The target is a heme-binding protein from Sphingomonadaceae: MADGASQRAWLIGGGVAGAAVAGVAAWWFTRTETPAYSLVLKDGAIEVRAYGTLPVAEAVHDGERDAALGKGFRALADYIFARSRGGEKIAMTAPVIADRAGDGWRTRFVLPAQYLDLAPPAPATDAVRTMTLAPRRVAAIRFAGRADDALLAEREAVLREWLSGYGLKPTGPAEYAFYNAPLMPGPLRRSEVLLPVSSIY

The starting minibinder has 79 residues: QKKKLTDEELVEIFTILFKGIEDNGYDPYYQMWDFVEKNGSLESVEDTEKFIELLYDRGNIDEEAYEELMEKLEKIRKR

The two are predicted to dock like this:
């Protein structure tokens, strides 16, 4: 499978030479299907992207972000790997997307693009829902390392300041995208803060 | 107490594992998820060895990948 956009990630630390680290990180980040998008603008680690319709599965859980996302990941993995529902398994994609839902957190898996044309299998329980997300423009800032609340807030502030300088306004709250995070060691983790934006022009 | 792999060791081992599973036509995310659900984590030398042995016994990885992985784990044990 070819990704819709070239994405590169850099692993920092561990005493490995920079070119070898870049090669391993690139290999890891091309293993997994990611949603296609059109690149609208790029400035270093920041991109503005136009996503089309995305098929997703989601789960909502109360509590602190890490605990809620852990529960969400388990529910969604059960769904895509057909443990509770049986039948055909669904391939895992990247990223896993998190955003606030009331006092809790929503975890989303983007389903493989074939599910734009095919109804995905019905979940076994209402703990998981499937739906499509409408097309949207998104500003994204990519960064490496383990994403805690402080790092996410700092990266969000940088993205918001960048948007202001470009005359772009967020149209909704931040979302957090985690590439390979649940199953990968920290040095391979890549994250993004996402801000939906309107088309100014 | 189970000896944990360092981050660098995890990257090295899991790169070989992922490639080995994929090269044999299997889904490495499913294999890792299934193992963790039944057996715990994949962060220790002991758990990783158990996973590699299970994969090899089932034919999910070939002998070349198995031998390379076990050699690397043995060096990590001596650390």
């Amino acid at each position: 499978m070819a990704d819709g956009a070239s994405q590169r990630a850099w692993l920092i630390g561990g005493g490995v030479a920079g070119a070898a680290v870049a090669g391993v990180a690139a290999w890891w980040f091309t293993r997994t299907e990611t949603p296609a998008y059109s690149l609208v603008l790029k400035d270093g680690a920041i991109e503005v992207r136009a996503y089309g319709t995305l098929p997703v599965a989601e789960a909502v859980h109360d509590g602190e972000r890490d605990a809620a996302l852990g529960k969400g990941f388990r529910a969604l993995a059960d769904y895509i790997f057909a443990r509770s529902r049986g039948g055909e398994k669904i391939a895992m994609t990247a990223p896993v997307i998190a955003d606030r839902a009331g006092d809790g957190w929503r975890t989303r898996f983007v389903l493989p693009a074939q599910y734009l044309d095919l109804a995905p299998p019905a979940p076994a329980t209402d703990a998981v829902r499937t739906m499509t997300l409408a097309p949207r423009r998104v500003a994204a800032i990519r960064f490496a390392g383990r994403a805690d609340d402080a790092l996410l807030a700092e990266r969000e502030a940088v993205l918001r300041e960048w948007l202001s300088g470009y005359g772009l306004k967020p149209t909704g709250p931040a979302e957090y995208a985690f590439y390979n995070a649940p199953l990968m060691p920290g040095p391979l983790r890549r994250s993004e803060v996402l801000l939906p934006v309107s088309s100014i022009y | 107490q189970k000896k944990k792999l360092t981050d660098e060791e995890l990257v090295e081992i899991f790169t070989i594992l992922f490639k080995g599973i994929e090269d044999n036509g299997y889904d490495p995310y499913y294999q890792m998820w299934d193992f963790v659900e039944k057996n715990g984590s994949l962060e220790s030398v002991e758990d990783t060895e158990k996973f590699i042995e299970l994969l090899y016994d089932r034919g999910n990885i070939d002998e070349e990948a198995y031998e390379e992985l076990m050699e690397k784990l043995e060096k990590i044990r001596k650390r």

The binder meets the target with two helices. Helix 1 lies against target W27 and W28 and the hydrophobic stretch of M184, P185, P187 and L188. Helix 2 reaches target L183, M92, A77 and F81, beside the basic residues R74, R83 and K89.

All structures and binding changes here are computed predictions, not lab measurements. Each design is made from the parent, meaning the best sequence so far, and compared with it.

## Design 1: F18W

Binder F18, in helix 1, rests against target W27, W28 and M184. Given F18W, the binder is predicted to bind worse. The variant cannot be placed reliably on the target, so there are no new contacts to explain the loss.

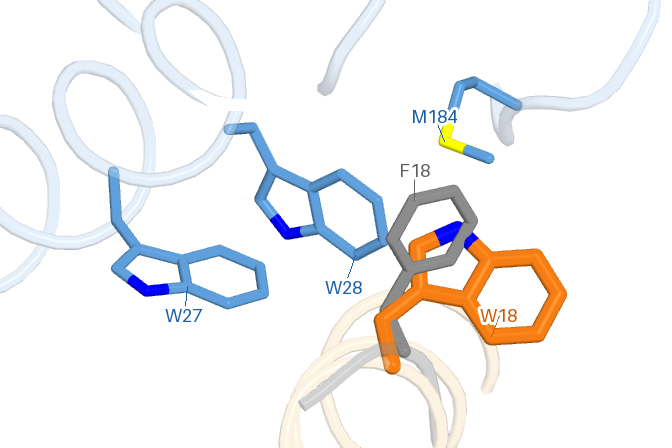
F18W is laid onto the parent's pose, with the old side chain gray, the new one orange, and target W27, W28 and M184 blue. Each close-up shows one of several predicted models, with close polar atoms joined by dashes; only those that persist from model to model count as bonds in the text.

## Design 2: V36K

Binder V36, in helix 2, has no consistent target contact. With V36K, predicted binding improves, and this becomes the parent. The lysine lies against target L183, probably using the hydrocarbon part of its longer side chain. The binder also shifts, bringing its V11 to target V24 and its F14 to target L183 and M184.

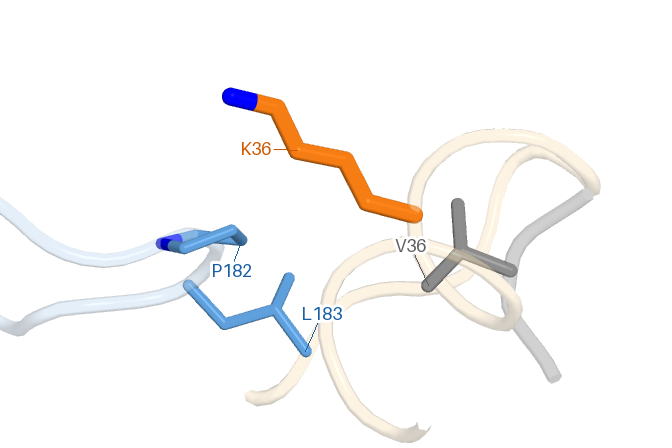
V36K is shown with target P182 and L183.

## Design 3: E37K

Binder E37, in helix 2, forms a salt bridge with target R74. The E37K change seems to hurt modelled binding. The bridge goes, the lysine sits near target R83, and the binder moves. Trading attraction for repulsion is the likely cost.

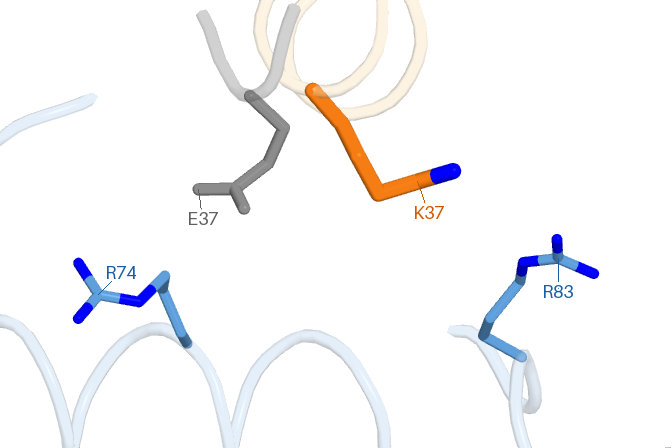
E37K is shown with target R74 and R83.

## Design 4: D7M, V11M, Y29L

In helix 1, binder D7 touches target P187, while V11 nestles among target V21, V24, P185, P187 and L188. In helix 2, Y29 contacts target W28, M92 and A181 and hydrogen-bonds to T32.

Carrying these mutations, the binder is predicted to bind far worse than the parent. No dependable placement emerges. Leucine cannot make the tyrosine's hydrogen bond, but any of the three could be responsible.

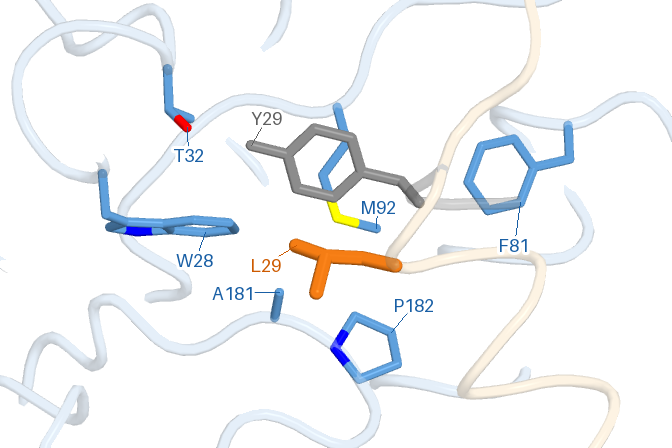
Y29L is laid onto the parent's pose near target W28, T32, M92 and A181.

## Design 5: T15I, Y29I, K36M

Binder T15 touches target V24 and W27, Y29 hydrogen-bonds to target T32, and K36 leans on target L183. According to the prediction, these mutations make the binder far worse at holding the target. Its position becomes uncertain. All three remove a polar group, and their effects cannot be separated.

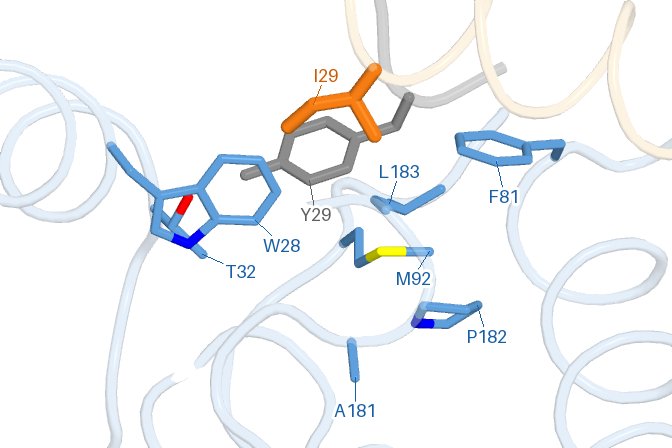
Y29I is shown with target W28, T32, M92 and A181.

## Design 6: K19E, Y30I, G40Y

Binder K19 has no stable partner, Y30 rests on target F81, and loop residue G40 grazes target L183. Given this set, the binder is expected to bind far worse.

That is despite binder E19 gaining a salt bridge to target R8 and contacts with target G4 and W27. Binder I30 still meets target F81, and Y40 adds almost no contact. Losing the ring at 30 or the flexible glycine may outweigh the new bridge.

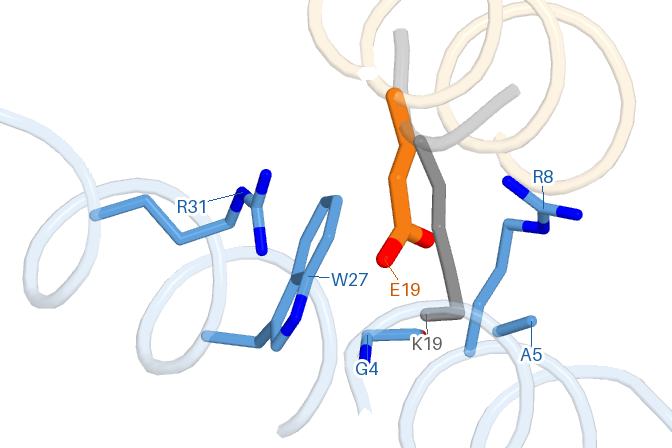
K19E is shown with target G4, R8 and W27.

## Design 7: G20S, E22K, K36V

Binder G20 makes no lasting contact, E22 pairs with target R31, and K36 touches target L183. With these mutations, predicted binding suffers badly.

Binder S20 stays unengaged, K22 meets target W27, and V36 touches target P182 and L183 in a shifted pose. Breaking the salt bridge and undoing V36K plausibly both contribute.

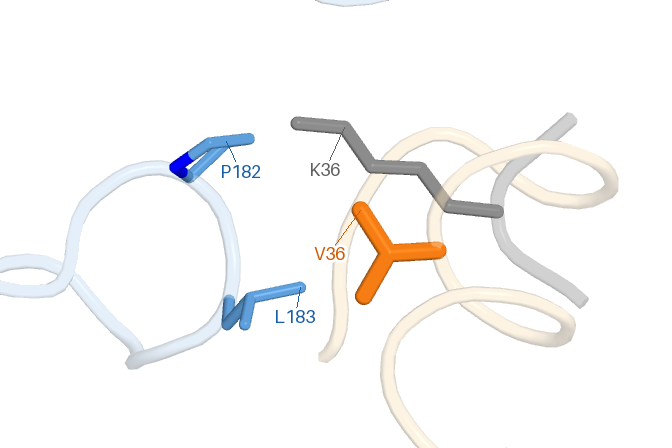
K36V is shown with target P182 and L183.

## Design 8: E37Y

Binder E37 both lies against target R74 and pairs with its charge. The E37Y change seems to hurt computed binding greatly. The tyrosine finds no regular partner, and binder V11 slips off target P185 and P187. Together with E37K, this suggests that losing the acid is costly even without added repulsion.

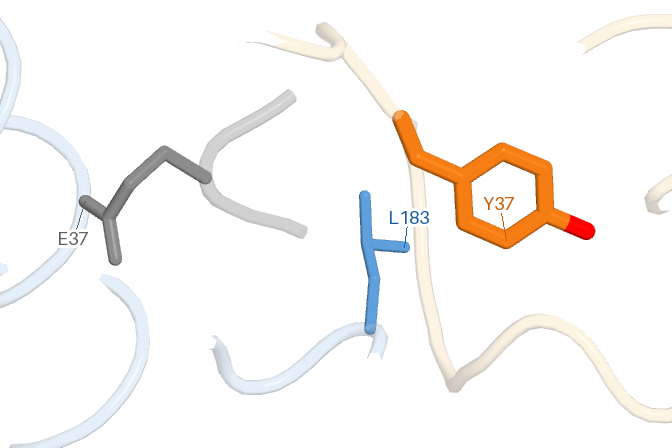
E37Y is shown with target L183, with the parent laid onto the new pose.

## Design 9: F35N

Binder F35, in helix 2, sits against target L183. Carrying F35N, the binder is predicted to bind worse than the parent. Asparagine drops the contact, presumably being too short and polar to cover a leucine. Binder F51 now reaches target L183, apparently without making up the loss.

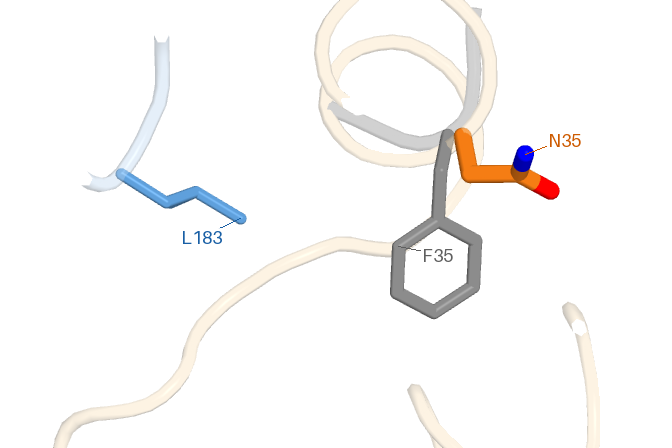
F35N is shown with target L183.

## Design 10: M32F

Binder M32, in helix 2, contacts target P182 and L183. According to the prediction, M32F makes the binder about as good at holding the target, so the parent stays. The ring meets target M184 instead. As the pose adjusts, binder T15 gains a hydrogen bond to target W28 while binder V11 and F14 lose contacts, which may roughly cancel.

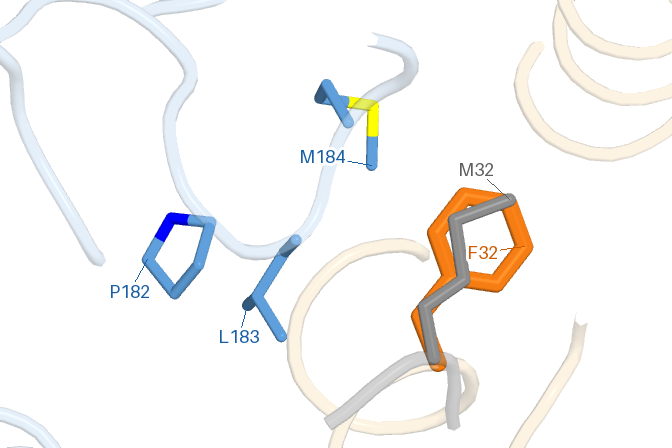
M32F is shown with target P182, L183 and M184.

## Design 11: L10S, V11I, Y30R

Binder L10 touches target P185, V11 occupies the hydrophobic patch around target V24 and L188, and Y30 meets target F81. Given these three, the binder is predicted to bind better, and all are carried forward.

Binder S10 keeps target P185, and I11 touches target V24, P187 and L188. Binder R30 lies along target F81 and R83, close to the like charges of target R83 and K89. Isoleucine may fill its patch better, but no mutation is isolated and the contacts offer no clear explanation.

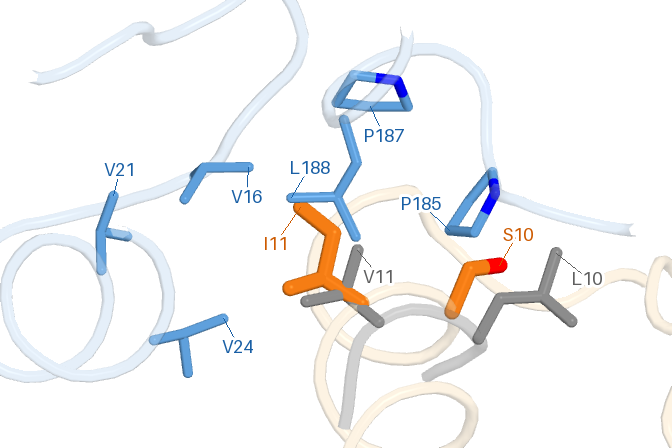
V11I and L10S are shown with target V21, V24, P185, P187 and L188.

## Design 12: F18W

In this parent, binder F18 touches target W27 and W28. With F18W, predicted binding improves greatly, giving a new parent.

The larger ring keeps both tryptophans and reaches target A181, plausibly bridging two parts of the site. Binder F14 also regains target L188, and binder W33 regains target A77. The same mutation lost in design 1, so its value depends on the intervening mutations, which may have positioned the helix to accept it.

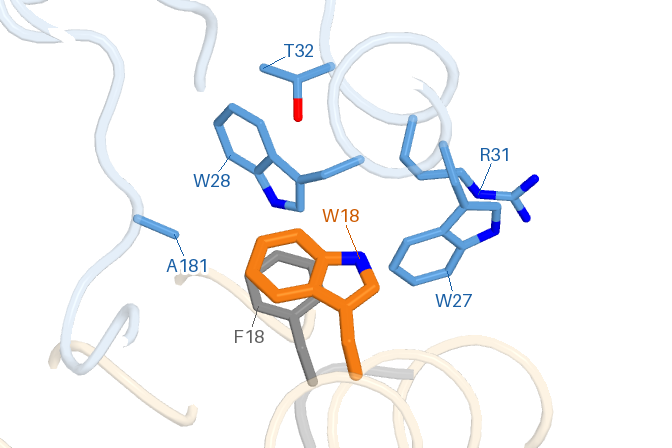
F18W is shown with target W27, W28 and A181.

## Design 13: E22V, W33F, D34E

Binder E22 and D34 form salt bridges with target R31 and R83, respectively, while W33 spans target F73, R74, A77, F81 and P182. Carrying these mutations, the binder is modelled as binding far worse than the parent.

The pose shifts, with binder V22 meeting target W27, F33 missing target R74, and E34 only brushing target R83. Losing both bridges is a likely factor, though the smaller ring may also matter.

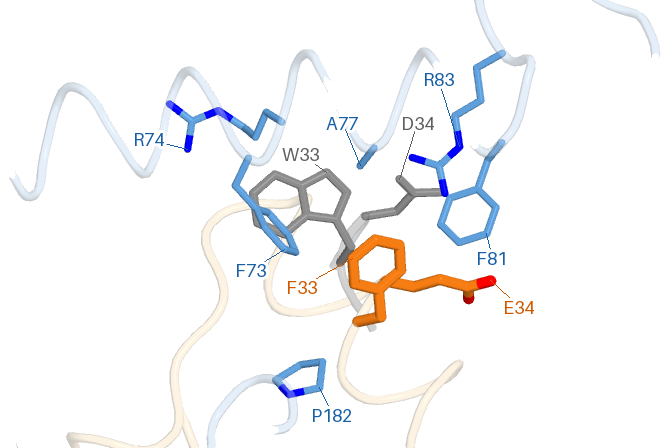
W33F and D34E are shown with target F73, R74, A77, F81, R83 and P182.

## Design 14: F14L, D27K, F35Y

Binder F14 covers target L183, M184, P185 and L188, loop residue D27 skims target F81, and F35 touches target L183. According to the prediction, this set makes the binder far worse at holding the target. No trustworthy pose results. Shrinking the well-connected F14 is one possible cause, but it is not tested alone.

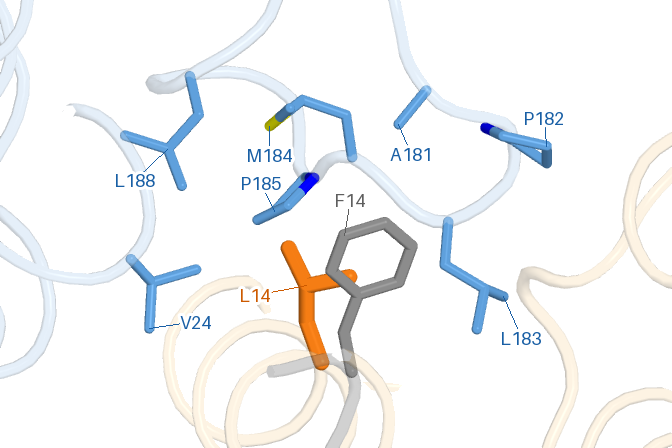
F14L is shown with target L183, M184, P185 and L188.

## Design 15: I11R

Binder I11 now sits among target V21, V24, P185, P187 and L188. Given I11R, the binder is expected to bind far worse. Arginine keeps only P185 of that group, and the binder shifts, separating its W18 from target A181. A long, charged side chain probably suits this nonpolar patch poorly.

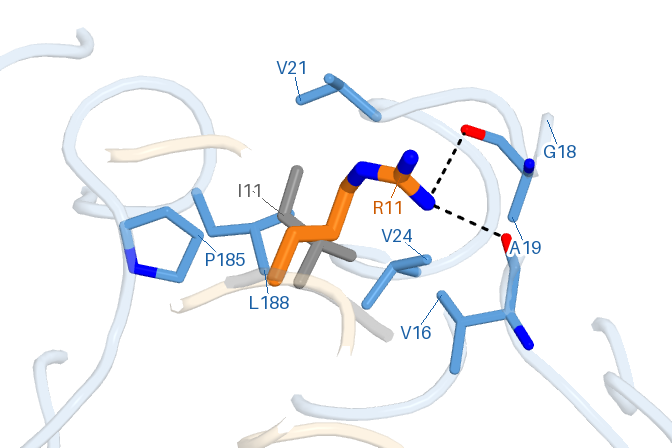
I11R is shown with target V21, V24, P185 and L188.

## Design 16: S10Y

Binder S10 rests against target P185. With S10Y, computed binding suffers heavily. Tyrosine keeps that contact and hydrogen-bonds to the backbone of target L183. However, binder I11 loses target V24, and binder F14 loses target L183 and M184. The bulky ring seems to gain its bond by displacing more useful packing.

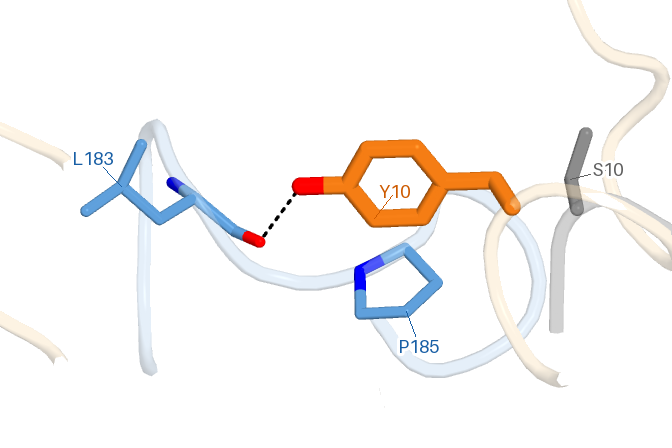
S10Y is shown with target L183 and P185.

## Design 17: I11M

Binder I11 links target V21 and V24 with target P185, P187 and L188. The I11M change seems to hurt predicted binding. Methionine keeps all but P187, yet the binder moves and its W18 leaves target A181. Hydrophobicity alone appears insufficient, and a compact, branched shape may fit better.

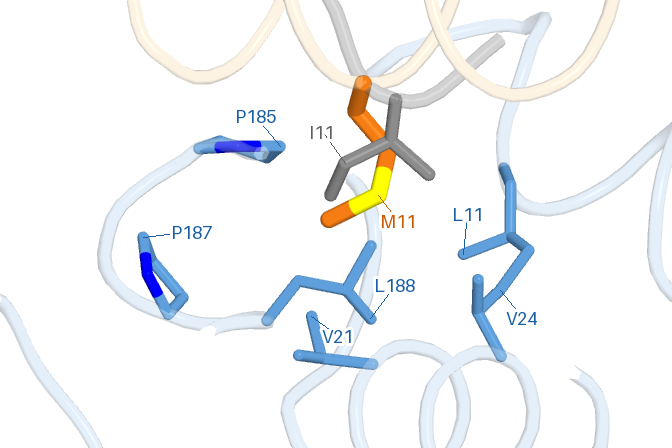
I11M is shown with target V21, V24, P185, P187 and L188.

## Design 18: S10K, K19F, R30Y

Binder S10 touches target P185, K19 touches target W27, and R30 lies against target F81 and K89. Carrying these mutations, the binder is predicted to bind worse than the parent.

Binder F19 adds target R8 and L11, and Y30 keeps target F81 without the charge conflict. However, binder K10 approaches the like charge of target R146, and binder W18 loses target W27. Those costs may outweigh the gains.

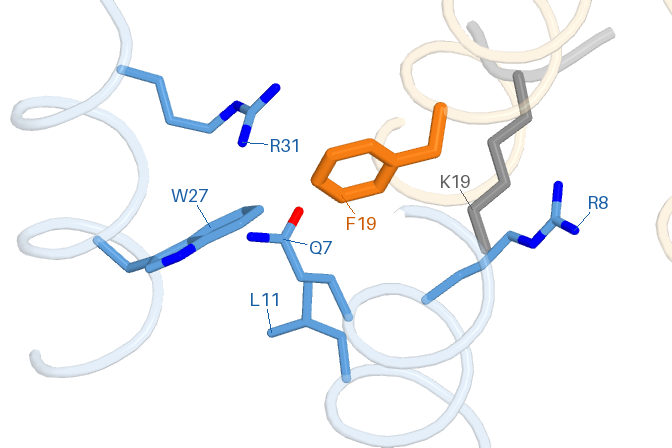
K19F is shown with target R8, L11 and W27.

## What this target wants

The best overall is design 12, which carries L10S, V11I, F18W, Y30R and V36K and is predicted to bind far better than the start: QKKKLTDEESIEIFTILWKGIEDNGYDPYRQMWDFKEKNGSLESVEDTEKFIELLYDRGNIDEEAYEELMEKLEKIRKR

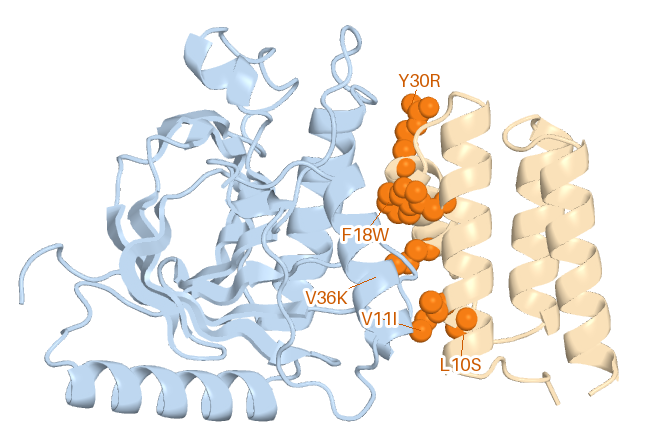
The whole complex shows the target in pale blue, the binder in pale orange, and side chains changed from the start as orange spheres.

On binder helix 1, the predictions favor a branched hydrophobic residue at 11 between target V24 and L188, with F14 covering target L183 to P185. Tryptophan at 18 suits target W27, W28 and A181, although it helps only in the background carrying the other four mutations. Serine is accepted at 10, whereas tyrosine is strongly disfavored.

On helix 2, they favor F35 and K36 against target L183, and an acid at 37 facing target R74. Position 32 accepts methionine or phenylalanine. The best design also retains the aromatics Y29 and W33, and the acids E22 and D34 opposite target R31 and R83. Evidence for those four, and for binder R30, is weaker because they change only in combinations.

The predictions argue against arginine or methionine at binder position 11, a small polar residue at 35, and removing the acid at 37. They also warn against gaining a hydrogen bond or peripheral contact at the expense of the packing at binder positions 11, 14 and 18.